# Side-chain edits in a minibinder against a methyl-accepting chemotaxis protein

The starting design is a 90-residue helical minibinder that rests its first and third helices against a methyl-accepting chemotaxis protein from *Caldanaerobacter subterraneus*. Nothing here is measured in the laboratory: both the structures and the effects of the edits are computational predictions.

Target sequence: MKGTIVGTWIKTLRDLYGNDVVDESLKSVGWEPDRVITPLEDIDDDEVRRIFAKVSEKTGKNVNEIWREVGRQNIKTFSEWFPSYFAGRRLVNFLMMMDEVHLQLTKMIKGATPPRLIAKPVAKDAIEMEYVSKRKMYDYFLGLIEGSSKFFKEEISVEEVERGEKDGFSRLKVRIKFKNPVFEYKKNVWGLVPR

Starting binder sequence: GAEEEALEKQKFVTFFKEYSNMLIRQEASPKQQKLLRKEVKKFLKAAEKKTAAQVLDQGQQILDAMHAFAANGSDEASLQKVLAALRKFQ

The predicted pose of the binder on its target:
Amino acid sequence: MKGTIVGTWIKTLRDLYGNDVVDESLKSVGWEPDRVITPLEDIDDDEVRRIFAKVSEKTGKNVNEIWREVGRQNIKTFSEWFPSYFAGRRLVNFLMMMDEVHLQLTKMIKGATPPRLIAKPVAKDAIEMEYVSKRKMYDYFLGLIEGSSKFFKEEISVEEVERGEKDGFSRLKVRIKFKNPVFEYKKNVWGLVPR
Amino acid sequence: GAEEEALEKQKFVTFFKEYSNMLIRQEASPKQQKLLRKEVKKFLKAAEKKTAAQVLDQGQQILDAMHAFAANGSDEASLQKVLAALRKFQ
Repeated sequence: MKGTIVGTWIKTLRDLYGNDVVDESLKSVGWEPDRVITPLEDIDDDEVRRIFAKVSEKTGKNVNEIWREVGRQNIKTFSEWFPSYFAGRRLVNFLMMMDEVHLQLTKMIKGATPPRLIAKPVAKDAIEMEYVSKRKMYDYFLGLIEGSSKFFKEEISVEEVERGEKDGFSRLKVRIKFKNPVFEYKKNVWGLVPR
Repeated sequence: GAEEEALEKQKFVTFFKEYSNMLIRQEASPKQQKLLRKEVKKFLKAAEKKTAAQVLDQGQQILDAMHAFAANGSDEASLQKVLAALRKFQ
């Protein structure tokens, strides 16, 4: 995983569970708590998994619940760091553009392997969104959706359509239904780039 | 076509603006941030009259320099390389 995203997760874990818990968890995988993480640094997926497992052990919280909460909180961080992706948009427009944002990351950042977040409208009030990745991070993905609903103050219901492995990838498809009427979708939401 | 080129350029410019600002905020001192933000604005202005291919290529070089700046602890030598890359269109 790239250092940029791992750095945001460590910061979020500190915000949620305190510095002492996180410092001990980092030490458990051989890290100094004050380790400087550079943006392009490749961090072993297994080390990240073990850090979260140690946080789970120390807090008594289920590791999947930890990932889901980290996902929810990350939306706040992303909105502060990347405001033009959020400003002047409705939740549906934000969700529909996220796959392309991740494709830009892949083009510009050597070795970045973000998930695909393929979204399409399926009704006037619903989209389907499919998480596709070599990493099985379903609860983080669900947390991001929940955090987005909170940030935009738009109520949704999320129904799991299916999950599983296919062609060496972990896949989770959800149906997201919007309580308020959904405005007319555009196939290309980039024309709504805020100032 | 021309519409596809304009869209690809717009996607990249949006990503570049957000990602470079994140790096500047996280890695640069307040004095360095002021200088880098000024030069990013100049780059983006100059990029309006460039092709998508030119902007993507130069934007990549700028991001590579910014990543090296971050990896080198935001030192003056790496800063000068970022500034040189930002000023290429001037």

Helix 1 of the binder runs from the target's Glu100, Lys107 and Trp190, past a nonpolar patch formed by Leu105, Met108 and Ile109, to the stretch between Trp81 and Tyr85. Helix 3 lies against the target's Met108 and a loop bearing Pro39 and Leu40. Each trial edits the binder and is compared with the working design, the best sequence so far, which is initially the starting design.

## Q26W

The binder's Gln26, on helix 1, rests against the target's Trp81. Replacing it with tryptophan is predicted to diminish binding greatly. The variant has no reliable bound arrangement, so its contacts cannot be read, but the site may lack room for a large, rigid ring.

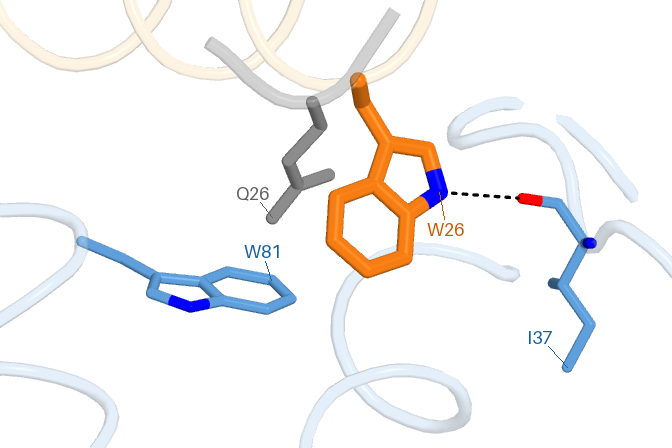
Q26W beside target Ile37 and Trp81, with the old side chain in gray, the new one in orange and target residues in blue. Here and below, any dashes link polar atoms that lie close in one sampled model; the text goes by what most predictions agree on, which may be fewer bonds.

## E18K

Midway along helix 1, the binder's Glu18 lies against target Phe82, Ser84 and Tyr85, and hydrogen-bonds to both the backbone and side chain of Ser84. With lysine here, the design is a far poorer predicted binder. It cannot be placed on the target with confidence. A plausible cause is that the lysine amine cannot accept hydrogen bonds as a carboxylate does.

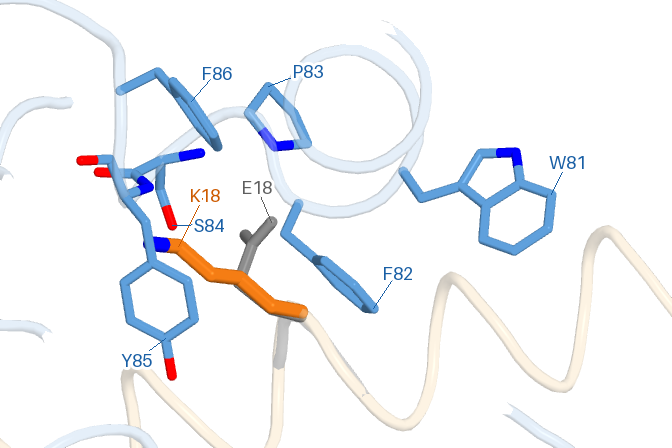
E18K laid onto the earlier design's pose, with target residues Trp81 through Phe86.

## E8Y

Early in helix 1, the binder's Glu8 forms a salt bridge with the target's Lys107. A change to tyrosine is computed to be highly unfavorable. No dependable complex emerges; the lost charge pairing, the added bulk or both could be responsible.

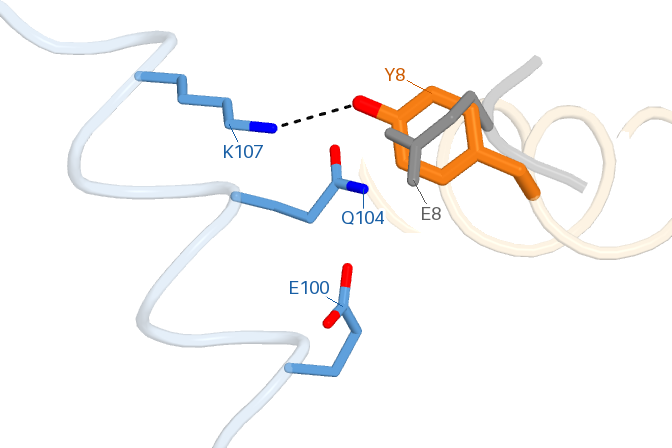
E8Y with target Glu100, Gln104 and Lys107.

## R25N

The binder's Arg25, on helix 1, leans on target Trp81 and hydrogen-bonds to its backbone. The asparagine variant is expected to be a weaker binder. The shorter side chain keeps no consistent contact with the target, although that alone may not explain the decline. Asparagine's poor fit to helices could contribute.

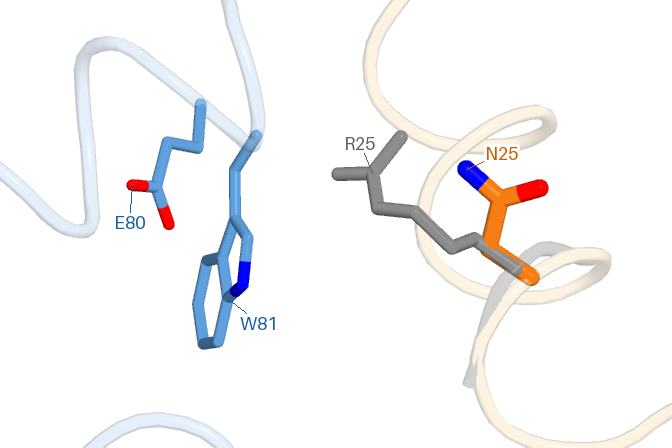
R25N near target Glu80 and Trp81.

## E18N

This trial puts asparagine in place of the binder's Glu18, the hydrogen-bonding partner of target Ser84. The edit is predicted to be deleterious, though less so than lysine. Asn18 still hydrogen-bonds to Ser84 and touches Phe82 and Tyr85. The binder gains polar contacts with target Glu80 and Trp81, while its Lys11 and Thr14 lose hold of target Trp190. Glutamate's charge and reach may therefore help seat the whole helix.

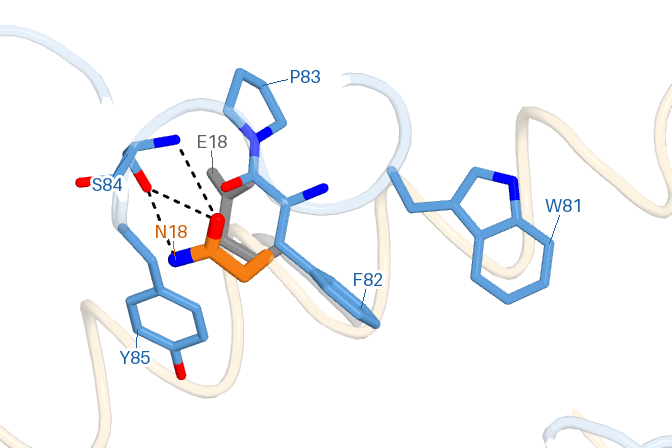
E18N with target residues Trp81 through Tyr85.

## Q60R

On helix 3, the binder's Gln60 contacts target Met108 and hydrogen-bonds to its backbone. Arginine at this position is predicted to boost binding substantially, and the variant becomes the working design.

Arg60 stays against Met108, but its hydrogen bond goes to the backbone of target Lys107. The binder's Phe12 shifts from target Met108 to Gln104, while its Phe16 and Leu56 reach target Met108 and Lys107, respectively. The gain may owe as much to removing glutamine, and letting this region resettle, as to adding arginine.

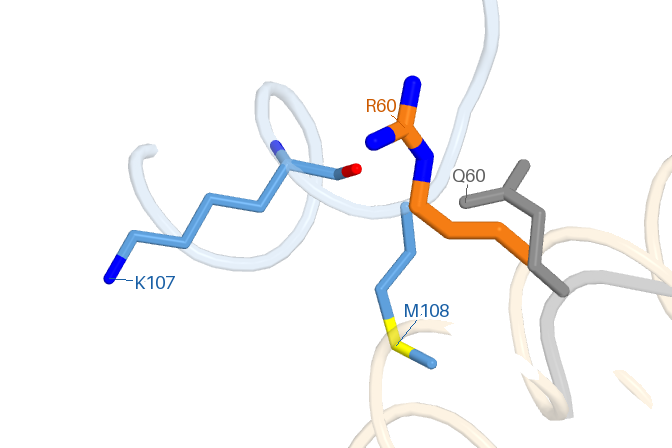
Q60R beside target Lys107 and Met108.

## K11L

In the working design, Lys11 of helix 1 lies along target Glu100, Gln104, Val189 and Trp190, making a salt bridge with Glu100 and a hydrogen bond to the Val189 backbone. Substituting leucine is computed to be unfavorable. Leu11 still meets Glu100, Gln104 and Trp190, but both polar bonds vanish, and the binder's Thr14 leaves Trp190. Nonpolar packing apparently cannot replace the charged tip.

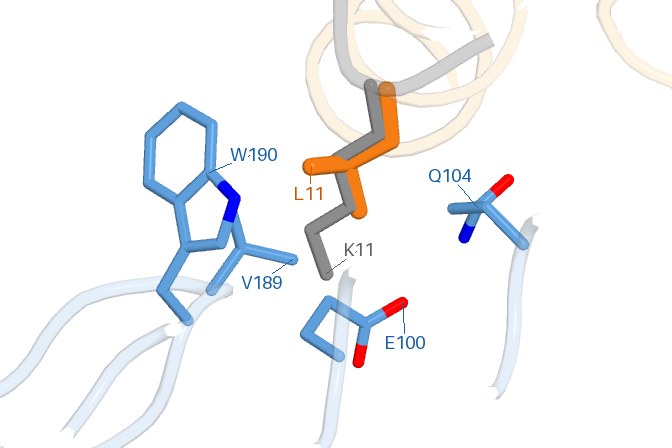
K11L among target Glu100, Gln104, Val189 and Trp190.

## R60S

The binder's Arg60, which touches target Met108 and bonds to the Lys107 backbone, is shortened to serine. The edit is predicted to be neutral, and the working design keeps arginine. Ser60 only grazes those target residues, and the binder's Phe12 returns to Met108. Arginine's own contacts thus seem dispensable. The earlier gain may reflect the removal of glutamine, though the contacts do not show why.

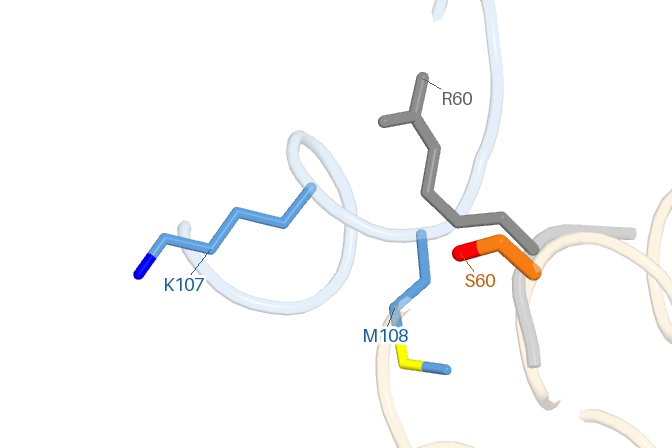
R60S beside target Lys107 and Met108.

## K11M

Methionine, similarly long and flexible, replaces the binder's Lys11, the salt-bridge partner of target Glu100. The result is a poorer predicted binder. Met11 preserves the packing against target Glu100, Gln104, Val189 and Trp190, yet forms neither the salt bridge nor the backbone hydrogen bond. This points to the amine as the missing feature.

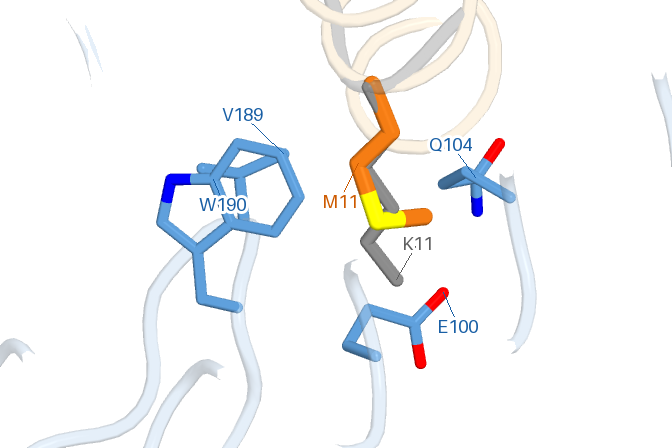
K11M among target Glu100, Gln104, Val189 and Trp190.

## Q26F

The binder's Gln26, next to target Trp81, is changed to phenylalanine. This variant is expected to be a much weaker binder. Phe26 touches both Trp81 and Pro39, and neighboring binder residues gain contacts with the target's Pro39 loop. Further back along the helix, however, the binder's Leu7 and Lys11 lose target Val189, and Lys11 also loses Gln104. Together with the tryptophan result, this suggests that an aromatic ring here disturbs how helix 1 lies.

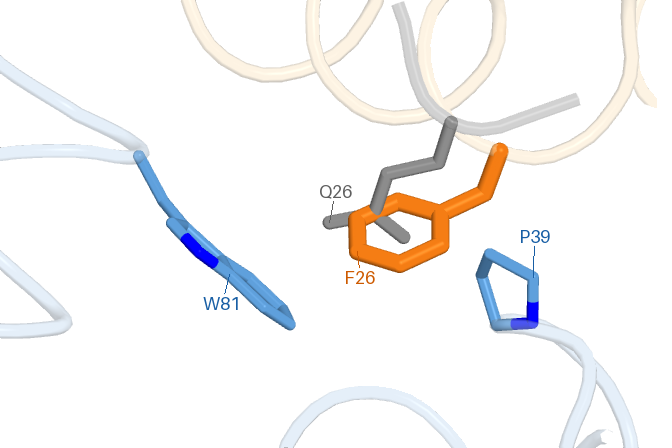
Q26F with target Pro39 and Trp81.

## F12R

The binder's Phe12, on helix 1, sits against target Gln104 in the working design. Exchanging it for arginine is predicted to be beneficial, and the edit is carried forward alongside Q60R.

Arg12 lies on target Met108, although it also brings its positive charge close to Lys107. The binder's Glu8 gains a hydrogen bond to target Gln104 and its Tyr19 reaches Leu105, while packing against target Val189 is lost. A flexible side chain may let the helix settle better, with nearby Glu8 perhaps tempering the repulsion.

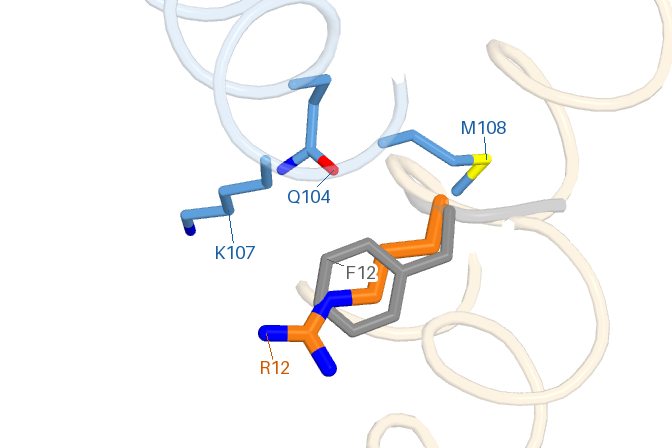
F12R with target Gln104, Lys107 and Met108.

## A70K

Ala70, on the binder's helix 3, touches target Pro39. Lysine in its place is predicted to leave binding about the same and is not adopted. Lys70 retains the Pro39 contact, while the binder's Glu27 loses its own. This edge of the interface probably lets a long side chain extend into solvent.

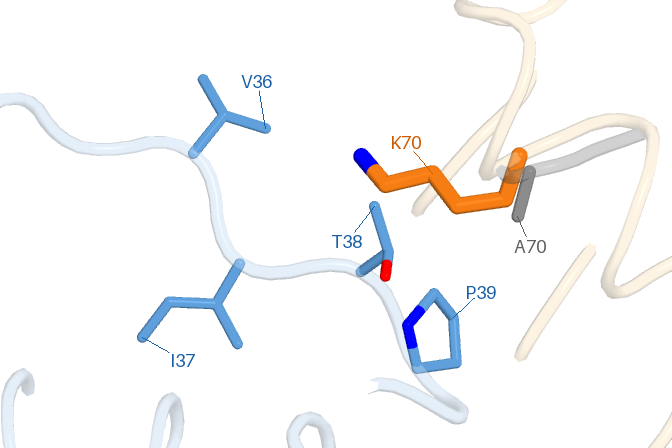
A70K alongside target Val36, Ile37, Thr38 and Pro39.

## F15L

The binder's Phe15, on helix 1, fits against target Gln104, Leu105, Met108 and Ile109. Trading it for leucine is computed to be neutral, so phenylalanine stays. Leu15 no longer reaches Ile109 but keeps the other contacts, and the binder's Leu7, Gln10 and Lys11 engage target Val189. The patch appears to accept nonpolar bulk without requiring a ring.

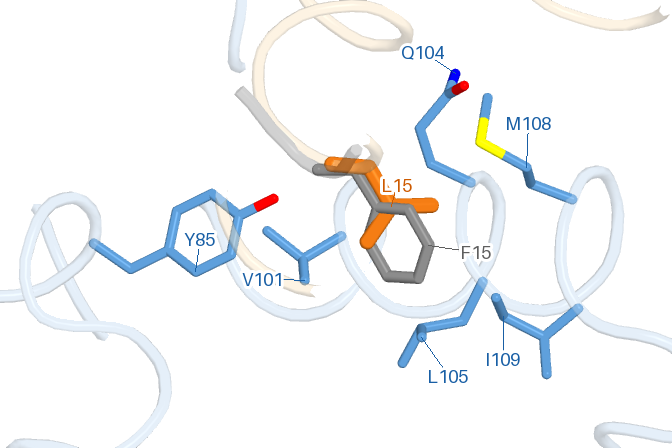
F15L with target Tyr85, Val101, Gln104, Leu105, Met108 and Ile109.

## K11I

The binder's Lys11 now touches target Glu100, Gln104 and Trp190, still forming its salt bridge with Glu100. Isoleucine here is predicted to diminish binding. Ile11 keeps the packing but not the bridge, and the binder's Glu8 loses its bonds to target Gln104 and Lys107. Leucine, methionine and isoleucine differ in shape and all fall short, which argues that the positive charge matters.

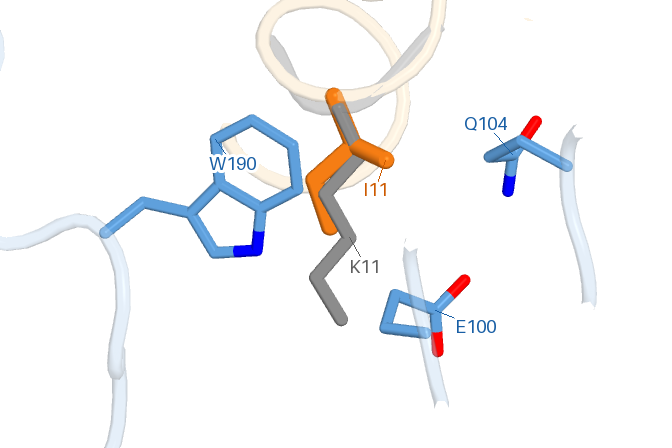
K11I with target Glu100, Gln104 and Trp190.

## L56Y

Leu56, on the binder's helix 3, rests on target Lys107 and Met108. The tyrosine variant is expected to be a weaker binder. Tyr56 keeps both contacts and adds a hydrogen bond to the Lys107 backbone, but the binder's Arg60 loses its bond there and its Phe16 comes away from Met108. Since serine is tolerated at position 60, crowding around Met108 seems a likelier cause than the displaced hydrogen bond.

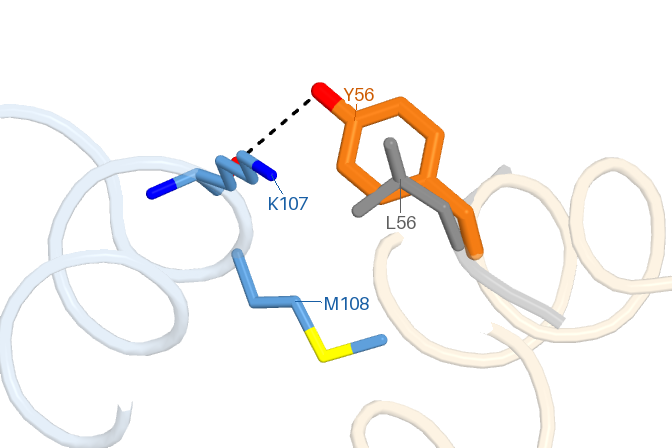
L56Y beside target Lys107 and Met108.

## Q10V

The binder's Gln10, on helix 1, only brushes target Trp190 in the working design. A change to valine is predicted to be neutral and is not kept. Val10 and the binder's Leu7 both make contact with target Val189. Extra packing on this loop evidently adds little, perhaps because it lies at the rim of the interface.

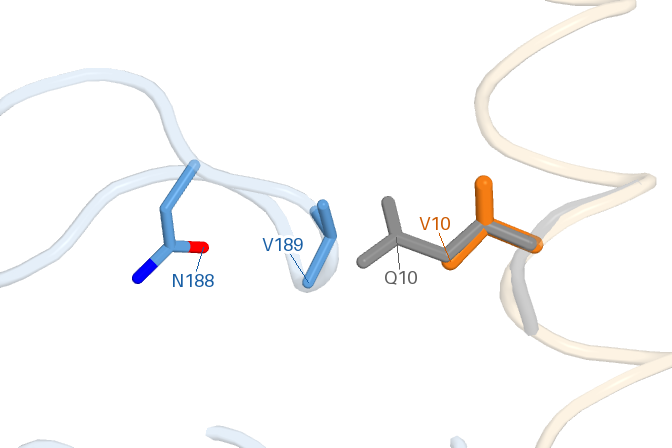
Q10V near target Asn188 and Val189.

## Y19K

Tyr19, on the binder's helix 1, covers target Leu105 and Ile109. Introducing lysine is computed to be strongly unfavorable. The variant's position on the target is too uncertain to assign contacts. The likely problem is that a broad ring gives way to a charge, which is costly to bury against nonpolar side chains.

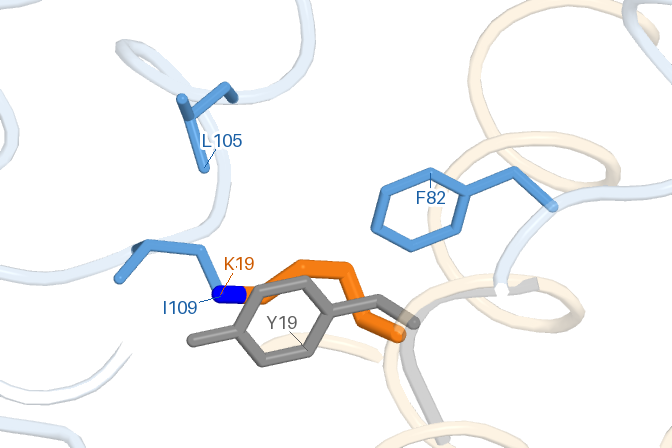
Y19K laid onto the earlier design's pose, with target Phe82, Leu105 and Ile109.

## R25E

The binder's Arg25 still leans on target Trp81 and now hydrogen-bonds to the backbone of Glu80. Reversing its charge with glutamate is predicted to have essentially no effect, and the working design is unchanged. Glu25 makes no lasting contact with the target, while the binder's Leu7 picks up target Val189. Asparagine also loses contact yet fares worse, so the contacts do not explain the difference. Glutamate's greater preference for helices might, although the two edits are made in different working designs.

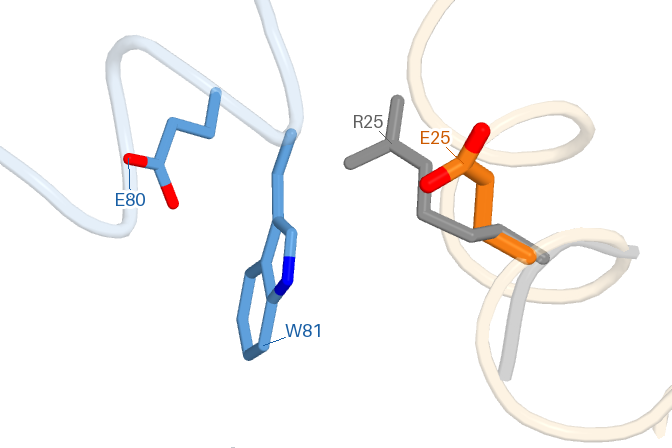
R25E near target Glu80 and Trp81.

## The F12R/Q60R design and what the target favors

The best design overall is F12R/Q60R, a far better predicted binder than the starting design, with a confidently modelled interface.

Final binder sequence: GAEEEALEKQKRVTFFKEYSNMLIRQEASPKQQKLLRKEVKKFLKAAEKKTAAQVLDQGRQILDAMHAFAANGSDEASLQKVLAALRKFQ

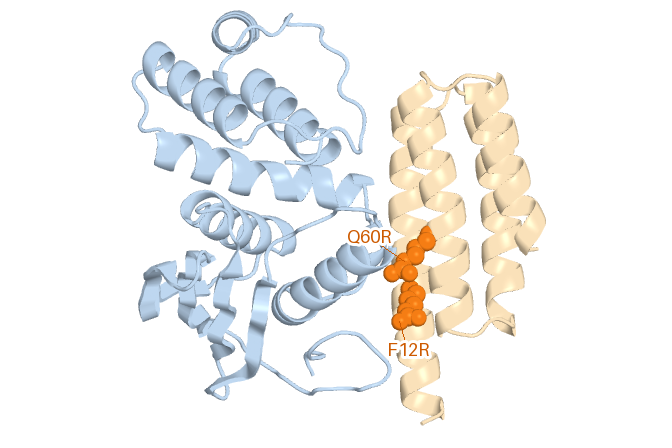
The whole final complex, with the target in pale blue, the binder in pale orange and the side chains that differ from the start as orange spheres.

The predictions favor a helix 1 that combines a nonpolar center with specific polar partners. Against the target's Leu105, Met108 and Ile109 patch, they favor phenylalanine or leucine at binder position 15 and tyrosine over lysine at 19. Around that center, they favor Glu8 opposite target Lys107, Lys11 opposite target Glu100, and Glu18 at target Ser84. The binder's Thr14, Met22, Leu63 and His67 also line the interface but remain untested.

Near target Met108, arginine is preferred to phenylalanine at binder position 12, arginine or serine to glutamine at 60, and leucine to tyrosine at 56. The rim is more permissive, accepting valine at 10, glutamate at 25 and lysine at 70 without a predicted gain.

The changes to avoid are aromatic rings at binder positions 8, 26 and 56, nonpolar replacements at 11, lysine at 18 or 19, and asparagine at 18 or 25. On this target, a new local contact does not ensure better predicted binding, especially when it unsettles contacts elsewhere.